The target was the Carrier domain-containing protein from Micromonospora.

Target sequence: MADADSTLDQLVALLLRRQGNPVDSIGPDDQLLDLAVDSIDMAYLMSHFERQYDADFADEDFELSRYVTVGDLAKAIDARING

Starting antibody Fv, numbered sequentially along each chain: VH: EVQLVESGGGLVQPGGSLRLSCAASGFTFSDYTMNWVRQAPGKGLEWVGEIENKIFGYTTHYAESVKGRFTISRDDSKNSLYLQMNSLKTEDTAVYYCARDPREFTRYTVNYNDEDPWGQGTTVTVSS VL: DIVMTQTPLSLSVTPGQPASISCKSSQSLDDGFLGNSLNWVLQKPGQSPQRLIYEWSNRDSGVPDRFSGSGSGTDFTLKISRVEAEDVGVYYCMQDADDYTFGQGTKLEIK

Backbone model:
């Protein structure tokens, strides 16, 4: 069972590994827009968590516009995995 | 100063078992994904499997040739990586290396480590 | 599994001359997120392997600048601009995009 901190840590680790990532450090208050996260990136991230936790996210969960910060996205993912 | 030291190799009959260990020192072991790689006599390198760090849930992955027979584990408190090999076949005869992924994941950061430690290897011989 | 195919499998080079090793993957290594996950590893005679190139084109620390990696997608190349006696050994490409797979190796010798 994942918890909120574990989900955040995995999301941050993936974003830090992303090709073209502009920064050396990513925290929960960083905005997805400032990190240049796009819809292709979002599809990768959500599919990763679907596979990791055998989850089935709704199509609207993949919409980048629903999330502002890294923390917002992590909370949404954690709620779907545990909820 | 960064070191990986494999141990536990030896001679075993087909169908037998061995447990290999890899002792890590000189770096923060828990920040890294760890790998086992083997090399049969006179052959090339073959990836055996990996175990990810805590951030990625300690997830393991295996080459098809060993899946179901080999189990990778780690103990971060002992800076140690393990390979449990069961149902050994003559094809498993090789030098076994542990290797560190170069990326160090701490909370909120990633660092690329430009040291590339491989151990000296431990030899497993599966023969009747 | 992604199959990695190296050519040539053996290479004999006069000191000071260039060398080039090709590595082709059975499917694209560019996943659109992590980029091309292709590495080059050298095993010198009697030694453990050592990484030379990570993420297709980045040299590890201490690797001479006569080594360069290039390519994308399914086609990757390691070049040595001027081969030296210390460069002898077996060169492997290795993908880490989906698990890990090594190429067959290319043995480099000095003639």
């Amino acid at each position: 069972m994942a918890d909120a901190d574990s989900t955040l840590d995995q999301l941050v680790a993936l974003l830090l590994r992303r090709q073209g990532n502009p920064v050396d450090s990513i925290g929960p208050d960083d905005q997805l827009l400032d990190l240049a996260v796009d819809s292709i990136d979002m599809a990768y991230l959500m599919s990763h968590f679907e596979r990791q936790y055998d989850a089935d996210f709704a199509d609207e969960d993949f919409e980048l516009s629903r999330y502002v910060t890294v923390g917002d996205l992590a909370k949404a993912i954690d709620a779907r995995i545990n909820g | 100063e960064v070191q990986l030291v494999e141990s536990g190799g030896g001679l075993v009959q087909p169908g037998g078992s061995l447990r290999l260990s890899c002792a890590a020192s000189g770096f923060t072991f828990s920040d890294y994904t760890m790998n086992w790689v083997r090399q049969a006599p006179g052959k090339g390198l073959e990836w055996v499997g990996e175990i990810e760090n805590k951030i990625f849930g300690y997830t393991t992955h295996y080459a098809e040739s060993v899946k179901g027979r080999f189990t990778i584990s780690r103990d971060d408190s002992k800076n140690s990586l393990y390979l449990q090999m069961n149902s050994l076949k003559t094809e498993d005869t090789a030098v076994y290396y542990c290797a560190r992924d170069p990326r160090e994941f701490t909370r909120y950061t990633v660092n690329y480590n430009d040291e590339d430690p491989w151990g000296q290897g431990t030899t497993v011989t599966v023969s009747s | 599994d992604i199959v990695m195919t190296q050519t040539p499998l053996s290479l004999s080079v006069t000191p000071g001359q260039p060398a080039s090793i090709s590595c082709k993957s059975s499917q694209s290594l560019d996943d659109g997120f992590l980029g091309n996950s292709l590495n080059w590893v050298l095993q010198k005679p009697g030694q453990s392997p050592q990484r030379l190139i990570y993420e297709w084109s980045n040299r590890d620390s201490g690797v001479p600048d006569r080594f360069s990696g290039s390519g994308s997608g399914t086609d990757f190349t390691l070049k040595i601009s001027r081969v030296e006696a210390e460069d002898v050994g077996v060169y492997y490409c290795m993908q880490d995009a989906d698990d890990y797979t090594f190429g067959q190796g290319t043995k480099l010798e000095i003639k």

Every structure and binding effect described here was predicted by computation, not measured.

## Trial 1: VL Leu34

VL Leu34→Val was predicted to leave binding about the same, so the starting design remained the baseline. In CDR-L1, leucine rested against target Arg17, and the shorter valine kept that contact.

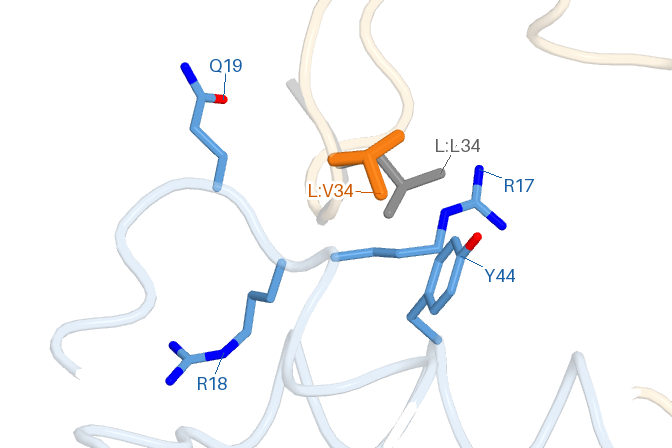
VL Leu34→Val, with the old side chain in gray, the new one in orange, and target Arg17, Arg18, Gln19 and Tyr44 in blue. In every panel, a dashed line is a polar contact in that particular model; the discussion ignores those that don't recur across predictions.

## Trial 2: VH Tyr108

VH Tyr108→Gly made little predicted difference and was not kept. This CDR-H3 tyrosine lay against target Leu8, Val12, Ile26, Gly27 and Pro28, while its backbone hydrogen-bonded to target Ser25 and Ile26. The glycine variant could not be placed reliably, so the contacts did not explain why losing the ring was tolerated.

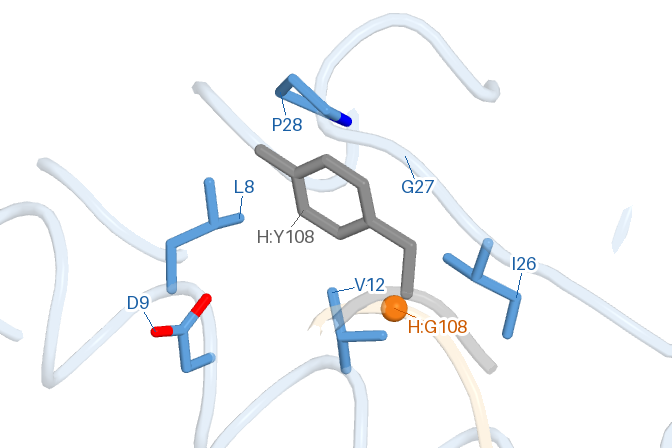
VH Tyr108→Gly, with target Leu8, Val12, Ile26 and Pro28.

## Trial 3: VH Ile55 and Tyr108

Together, VH Ile55→Trp and VH Tyr108→Pro were predicted to weaken binding and were dropped. The CDR-H2 isoleucine had touched target Asp9, and the tyrosine's backbone had bonded to target Ile26; the new contacts were uncertain. Tryptophan adds bulk, while proline restricts the backbone and removes its amide hydrogen, so either could have been responsible.

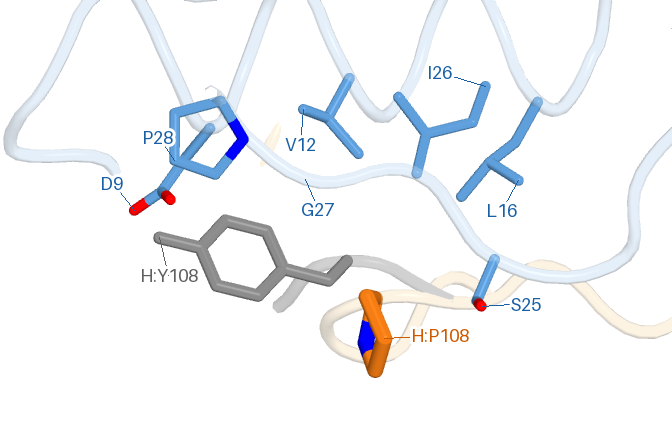
VH Tyr108→Pro, with target Val12, Ser25, Ile26 and Pro28.

## Trial 4: VH Ile55

With VH Ile55→Gln, the design was predicted to bind worse, and the baseline stood. No dependable arrangement of the complex emerged. The contact with target Asp9 may have suited a compact, branched side chain better than a flexible polar one.

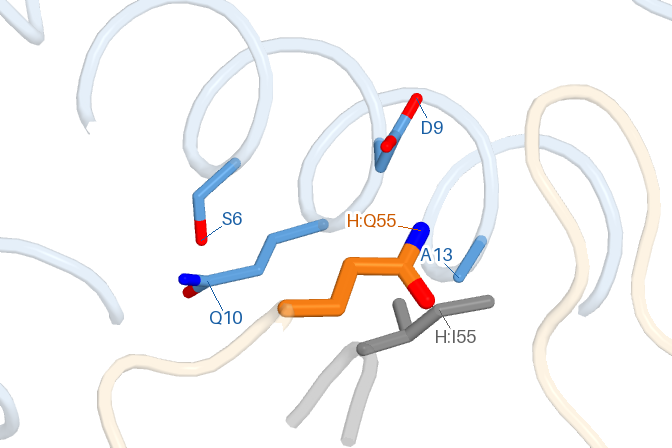
VH Ile55→Gln, with target Ser6, Asp9, Gln10 and Ala13.

## Trial 5: VH Thr109 and VL Leu34

The predicted effect of VH Thr109→Arg with VL Leu34→Tyr was negative, and neither was kept. The CDR-H3 threonine had only grazed target Leu16, Asp24 and Ser25, while the leucine met target Arg17. Both replacements were larger, but the model was too uncertain to show crowding, and their effects could not be separated.

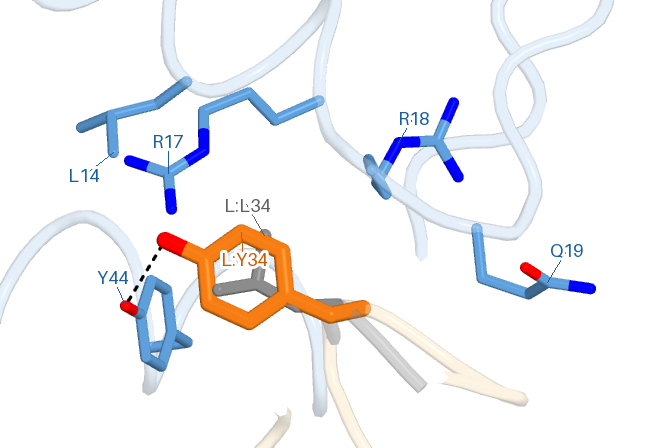
VL Leu34→Tyr, with target Leu14, Arg17, Gln19 and Tyr44.

## Trial 6: VL Asp30

VL Asp30→Asn was predicted to be neutral and was set aside. The CDR-L1 aspartate just brushed target Gln19, and asparagine made no consistent contact. A charge so peripheral probably contributed little.

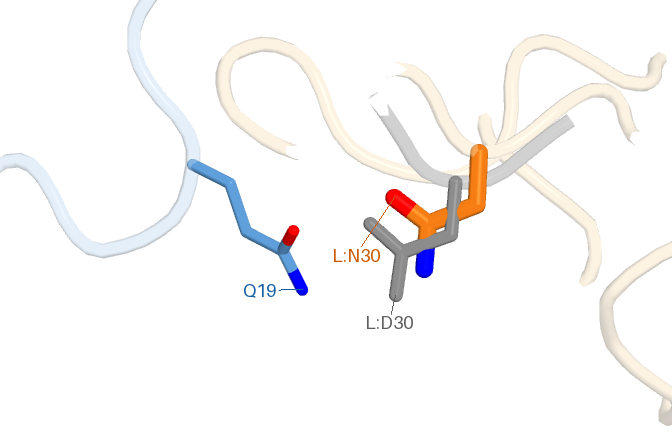
VL Asp30→Asn, with target Gln19.

## Trial 7: VL Leu34

By the model, VL Leu34→Gln left the design about as likely to bind, and leucine stayed. Whether glutamine preserved the contact with target Arg17 was unresolved, but the outcome suggested that this position did not require a hydrophobic side chain.

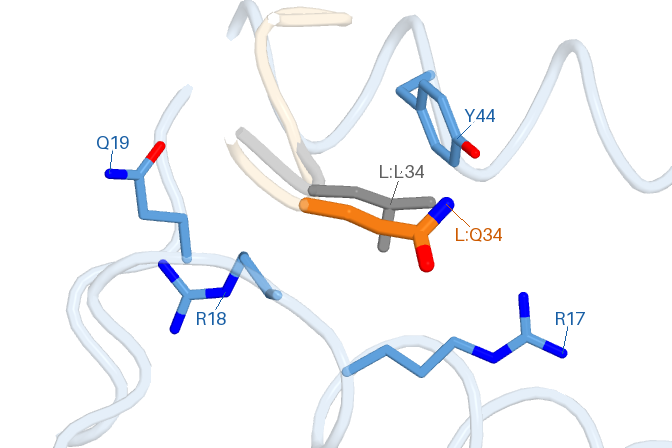
VL Leu34→Gln, with target Arg17, Arg18, Gln19 and Tyr44.

## Trial 8: VH Gly57

VH Gly57→Leu was predicted to strengthen binding and entered the baseline. Glycine had made no lasting contact, whereas leucine reached target Tyr53, whose ring offers a good surface for an aliphatic side chain. Nearby, VH Phe56 gained contact with target His48, and VH Thr59 formed a hydrogen bond to target Gln52. The benefit probably came from seating this whole stretch of CDR-H2 against the helical surface.

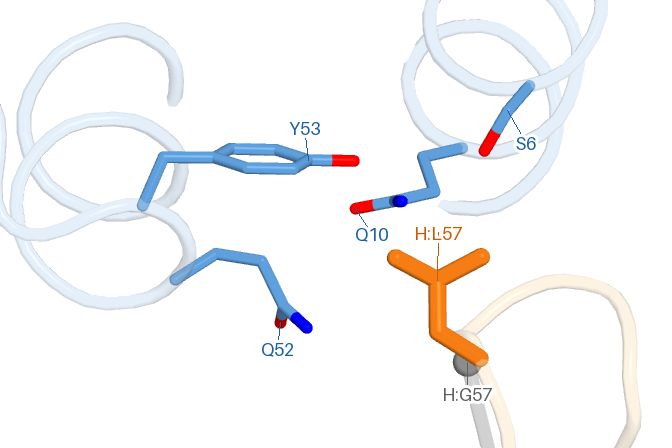
VH Gly57→Leu, with target Ser6, Gln10, Gln52 and Tyr53.

## Trial 9: VH Tyr108

On the new baseline, VH Tyr108→Gly had no appreciable predicted effect and was not adopted. Contacts with target Leu8, Val12 and Pro28 disappeared, as did one between VL Asp31 and target Tyr44. The main-chain hydrogen bond to target Ile26 survived, suggesting that the backbone mattered more here than the ring.

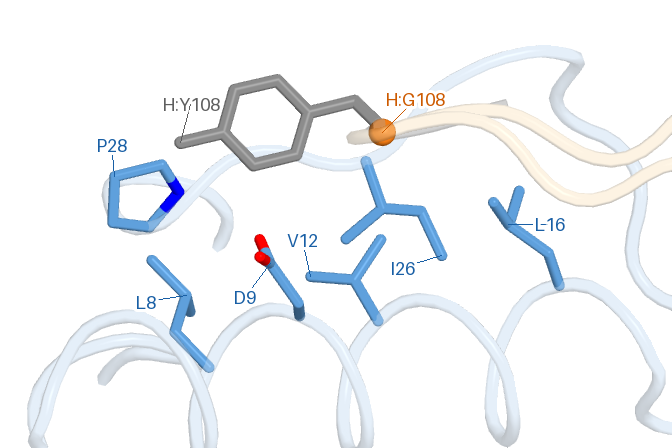
VH Tyr108→Gly, with target Leu8, Val12, Ile26 and Pro28.

## Trial 10: VL Leu34

The VL Leu34→Ser variant was predicted to bind about as well as the baseline, which was retained. Leucine had leaned on target Arg17 and Tyr44, whereas serine only skimmed those residues and target Gln19. That packing was apparently dispensable.

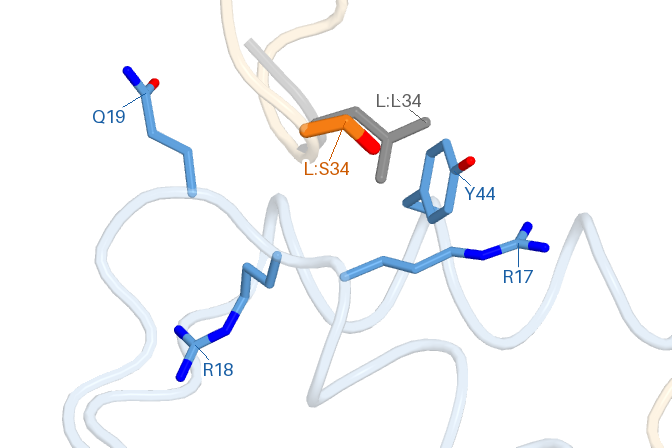
VL Leu34→Ser, with target Arg17, Arg18, Gln19 and Tyr44.

## Trial 11: VH Phe105

VH Phe105→Leu was predicted to strengthen binding greatly and was carried forward. The CDR-H3 phenylalanine had covered target Ala13 and Arg17, yet leucine held no persistent contact of its own. Instead, VH Val110 picked up both target residues, while VH Tyr108 lost touch with target Val12. The rigid ring may have kept the loop from settling against the helix, although the contacts alone did not account for so large a gain.

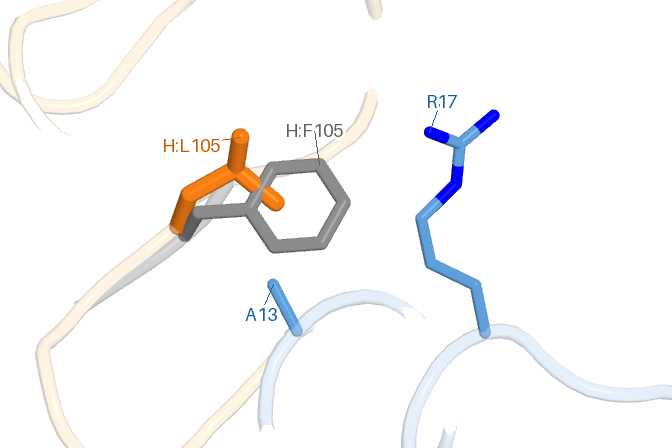
VH Phe105→Leu, with target Ala13 and Arg17.

## Trial 12: VH Leu57 and Thr59

Combining VH Leu57→Val with VH Thr59→His made the design far less likely to bind, by the model, and both were discarded. Valine scarcely reached target Tyr53, where leucine had rested. Histidine kept the hydrogen bond to target Gln52 and added packing against target Gln52 and Tyr53. However, VH Ile55 lost its packing and backbone hydrogen bond with target Gln10, and VH Phe56 parted from target His48. The loop seemed to have been unseated, though neither mutation could be blamed alone.

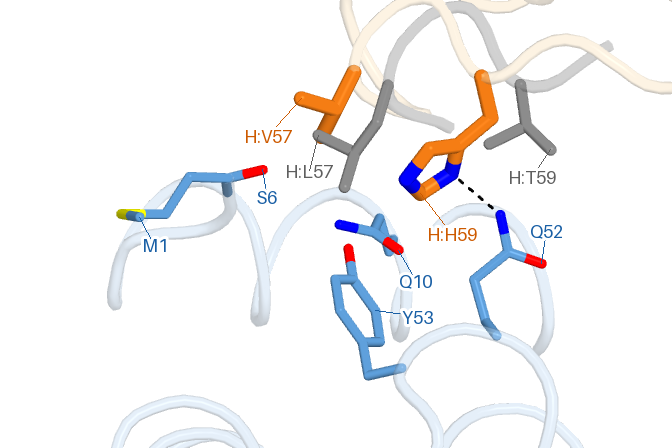
VH Leu57→Val and VH Thr59→His, with target Gln10, Gln52 and Tyr53.

## Trial 13: VH Arg103 and Tyr108

For VH Arg103→Asp with VH Tyr108→Gly, the predicted effect was positive, and both joined the baseline. The CDR-H3 arginine had pressed a positive charge against target Arg17; aspartate formed a salt bridge there instead. Glycine retained the backbone bond to target Ile26. Elsewhere, VH Leu105 came against target Arg17, and VH Arg107 lost its salt bridge to target Asp5. Because glycine alone had been neutral on earlier baselines, the charge reversal was the likelier cause, but it was not tested separately.

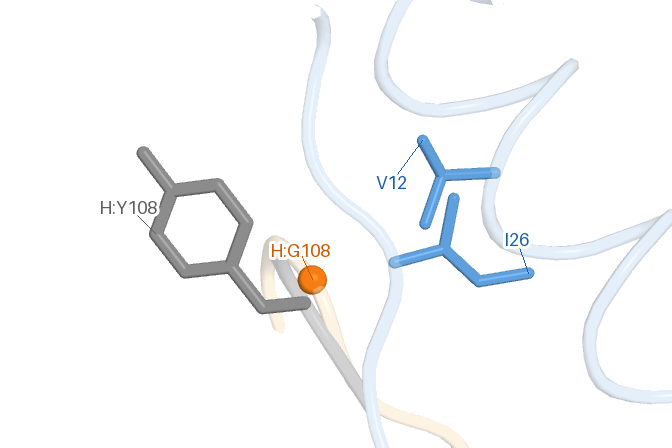
VH Tyr108→Gly, with target Val12 and Ile26.

## Trial 14: VH Thr33

Predicted binding was essentially unchanged by VH Thr33→Asp, which was not kept. The CDR-H1 threonine had no regular partner on the target, whereas aspartate formed a salt bridge with target Arg17. With VH Asp103 already pairing that charge, another carboxylate may have gained only enough to offset the cost of shedding water.

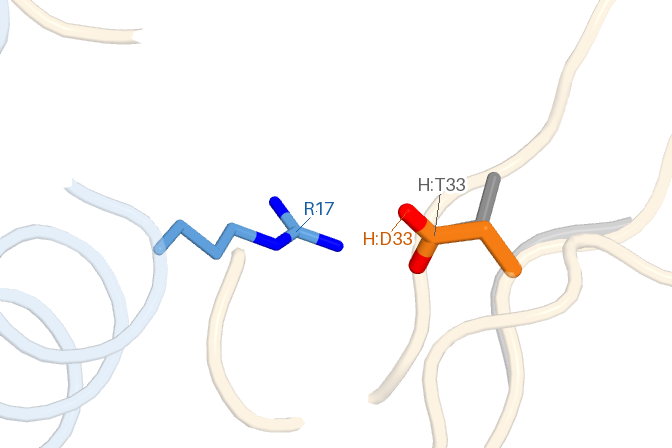
VH Thr33→Asp, with target Arg17.

## Trial 15: VH Phe56

VH Phe56→Gln was predicted to weaken binding sharply and was rejected. The ring had nestled among target Gln10, Ala13, Leu14 and His48, while glutamine merely grazed target Arg17. VH Ile55 lost its hold on target Gln10, VH Leu57 traded target Tyr53 for Gln10, and VH Leu105 gained target Ala13. Phenylalanine appeared to anchor CDR-H2 in a way that a flexible amide could not.

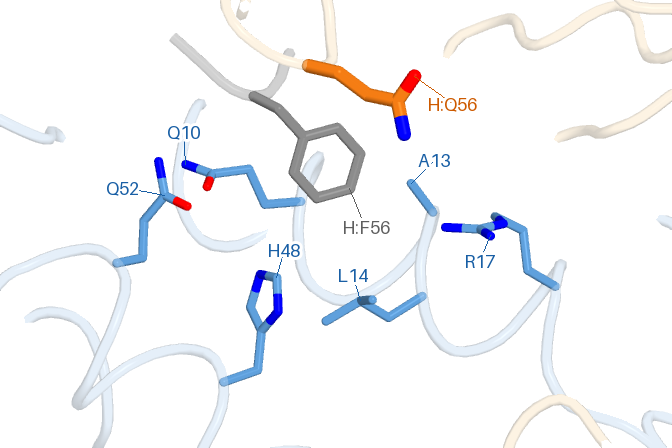
VH Phe56→Gln, with target Gln10, Ala13, Leu14, Arg17 and His48.

## Trial 16: VL Phe33

VL Phe33→Tyr was predicted neither to help nor to harm binding, so phenylalanine remained. Both rings lay against target Leu14, Arg18, Asp41, Tyr44 and Leu45, with a main-chain hydrogen bond to target Gln19. The hydroxyl added a bond to the backbone of target Leu14, perhaps only replacing one otherwise made with water.

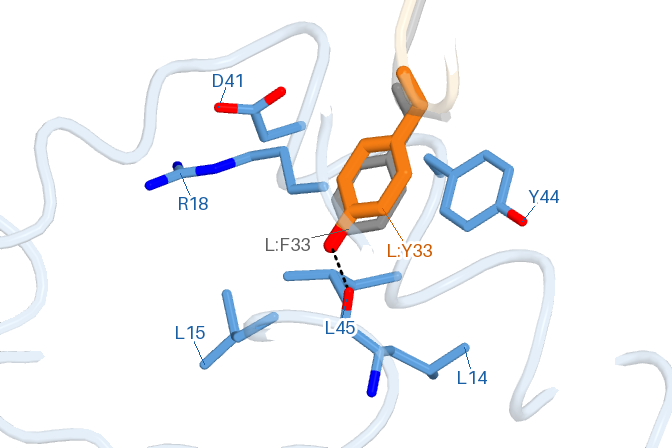
VL Phe33→Tyr, with target Leu14, Arg18, Asp41, Tyr44 and Leu45.

## Trial 17: VH Phe56

With VH Phe56→Leu, the design was predicted to bind far worse, and the baseline held. Leucine gave up the ring's packing for glancing contact with target Ala13 and Arg17. Again, VH Ile55 let go of target Gln10 and VH Leu57 of target Tyr53. CDR-H3 gains did not compensate: VH Leu105 met target Ala13, and VH Val110 and VH Tyr112 hydrogen-bonded to the target backbone at Asp24 and Leu16, respectively. Hydrophobicity alone seemed insufficient, pointing to the ring's size and flat shape.

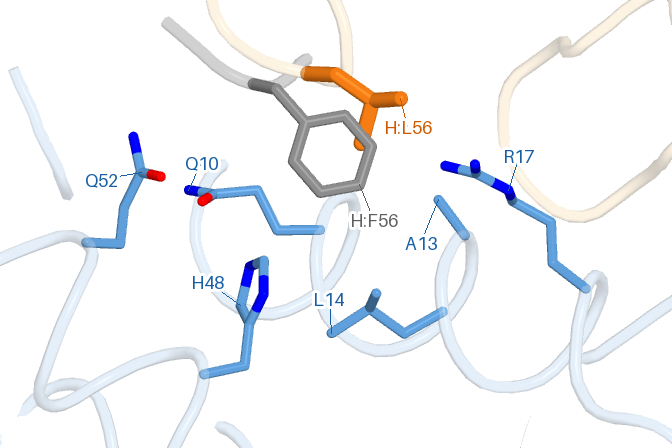
VH Phe56→Leu, with target Gln10, Ala13, Leu14, Arg17 and His48.

## Trial 18: VL Leu34

VL Leu34→Lys had a negative predicted effect and was dropped. Leucine's packing against target Arg17 and Tyr44 gave way to a positive charge close to that arginine. Since valine, glutamine and serine had been tolerated, repulsion was a more plausible cause than lost packing.

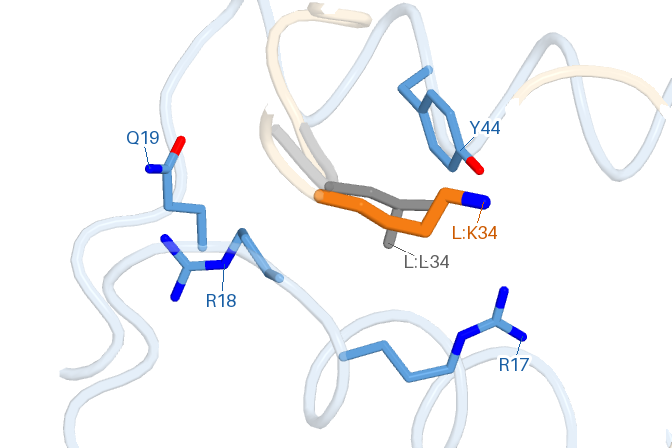
VL Leu34→Lys, with target Arg17, Arg18, Gln19 and Tyr44.

## What the predictions favored

The best design was the baseline from trial 13, carrying VH Gly57→Leu, Arg103→Asp, Phe105→Leu and Tyr108→Gly. It was predicted to bind far better than the start, with a confidently modelled interface.

Final sequence: VH: EVQLVESGGGLVQPGGSLRLSCAASGFTFSDYTMNWVRQAPGKGLEWVGEIENKIFLYTTHYAESVKGRFTISRDDSKNSLYLQMNSLKTEDTAVYYCARDPDELTRGTVNYNDEDPWGQGTTVTVSS VL: DIVMTQTPLSLSVTPGQPASISCKSSQSLDDGFLGNSLNWVLQKPGQSPQRLIYEWSNRDSGVPDRFSGSGSGTDFTLKISRVEAEDVGVYYCMQDADDYTFGQGTKLEIK

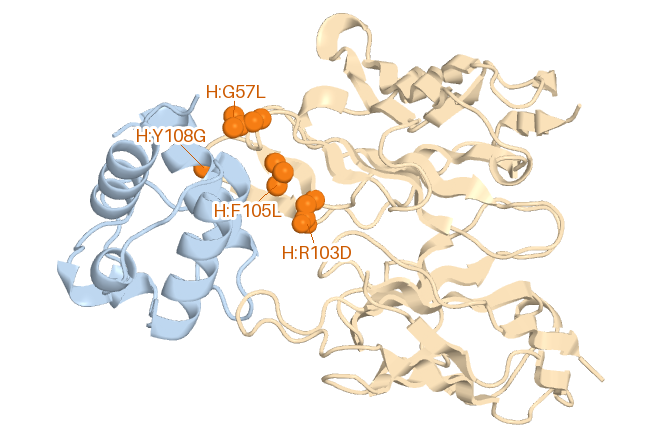
The final complex, with the target in pale blue, the binder in pale orange, and side chains that differ from the start as orange spheres.

The modelled interface rested on aromatic rings set against the target's helices. VH Phe56, beside target Leu14 and His48, tolerated neither leucine nor glutamine, while VL position 33, beside target Tyr44 and Leu45, accepted phenylalanine or tyrosine. In the rest of CDR-H2, the predictions favored isoleucine over glutamine at VH 55 and a leucine at VH 57 long enough to reach target Tyr53, with VH Thr59 bonding to target Gln52.

Around target Arg17, they favored leucine over phenylalanine at VH 105 and, probably, an acidic side chain at VH 103. VH 108 seemed to need only a backbone able to bond to target Ile26, and VL 34 accepted several small or medium uncharged residues. VH Arg107 paired with target Asp9, and VH Val110 lay against target Ala13 and Leu16, though neither was varied.

The predictions argued against placing positive charge near target Arg17 or loosening CDR-H2 from target Gln10 and His48. An extra salt bridge or hydrogen bond at an already engaged site brought no predicted gain.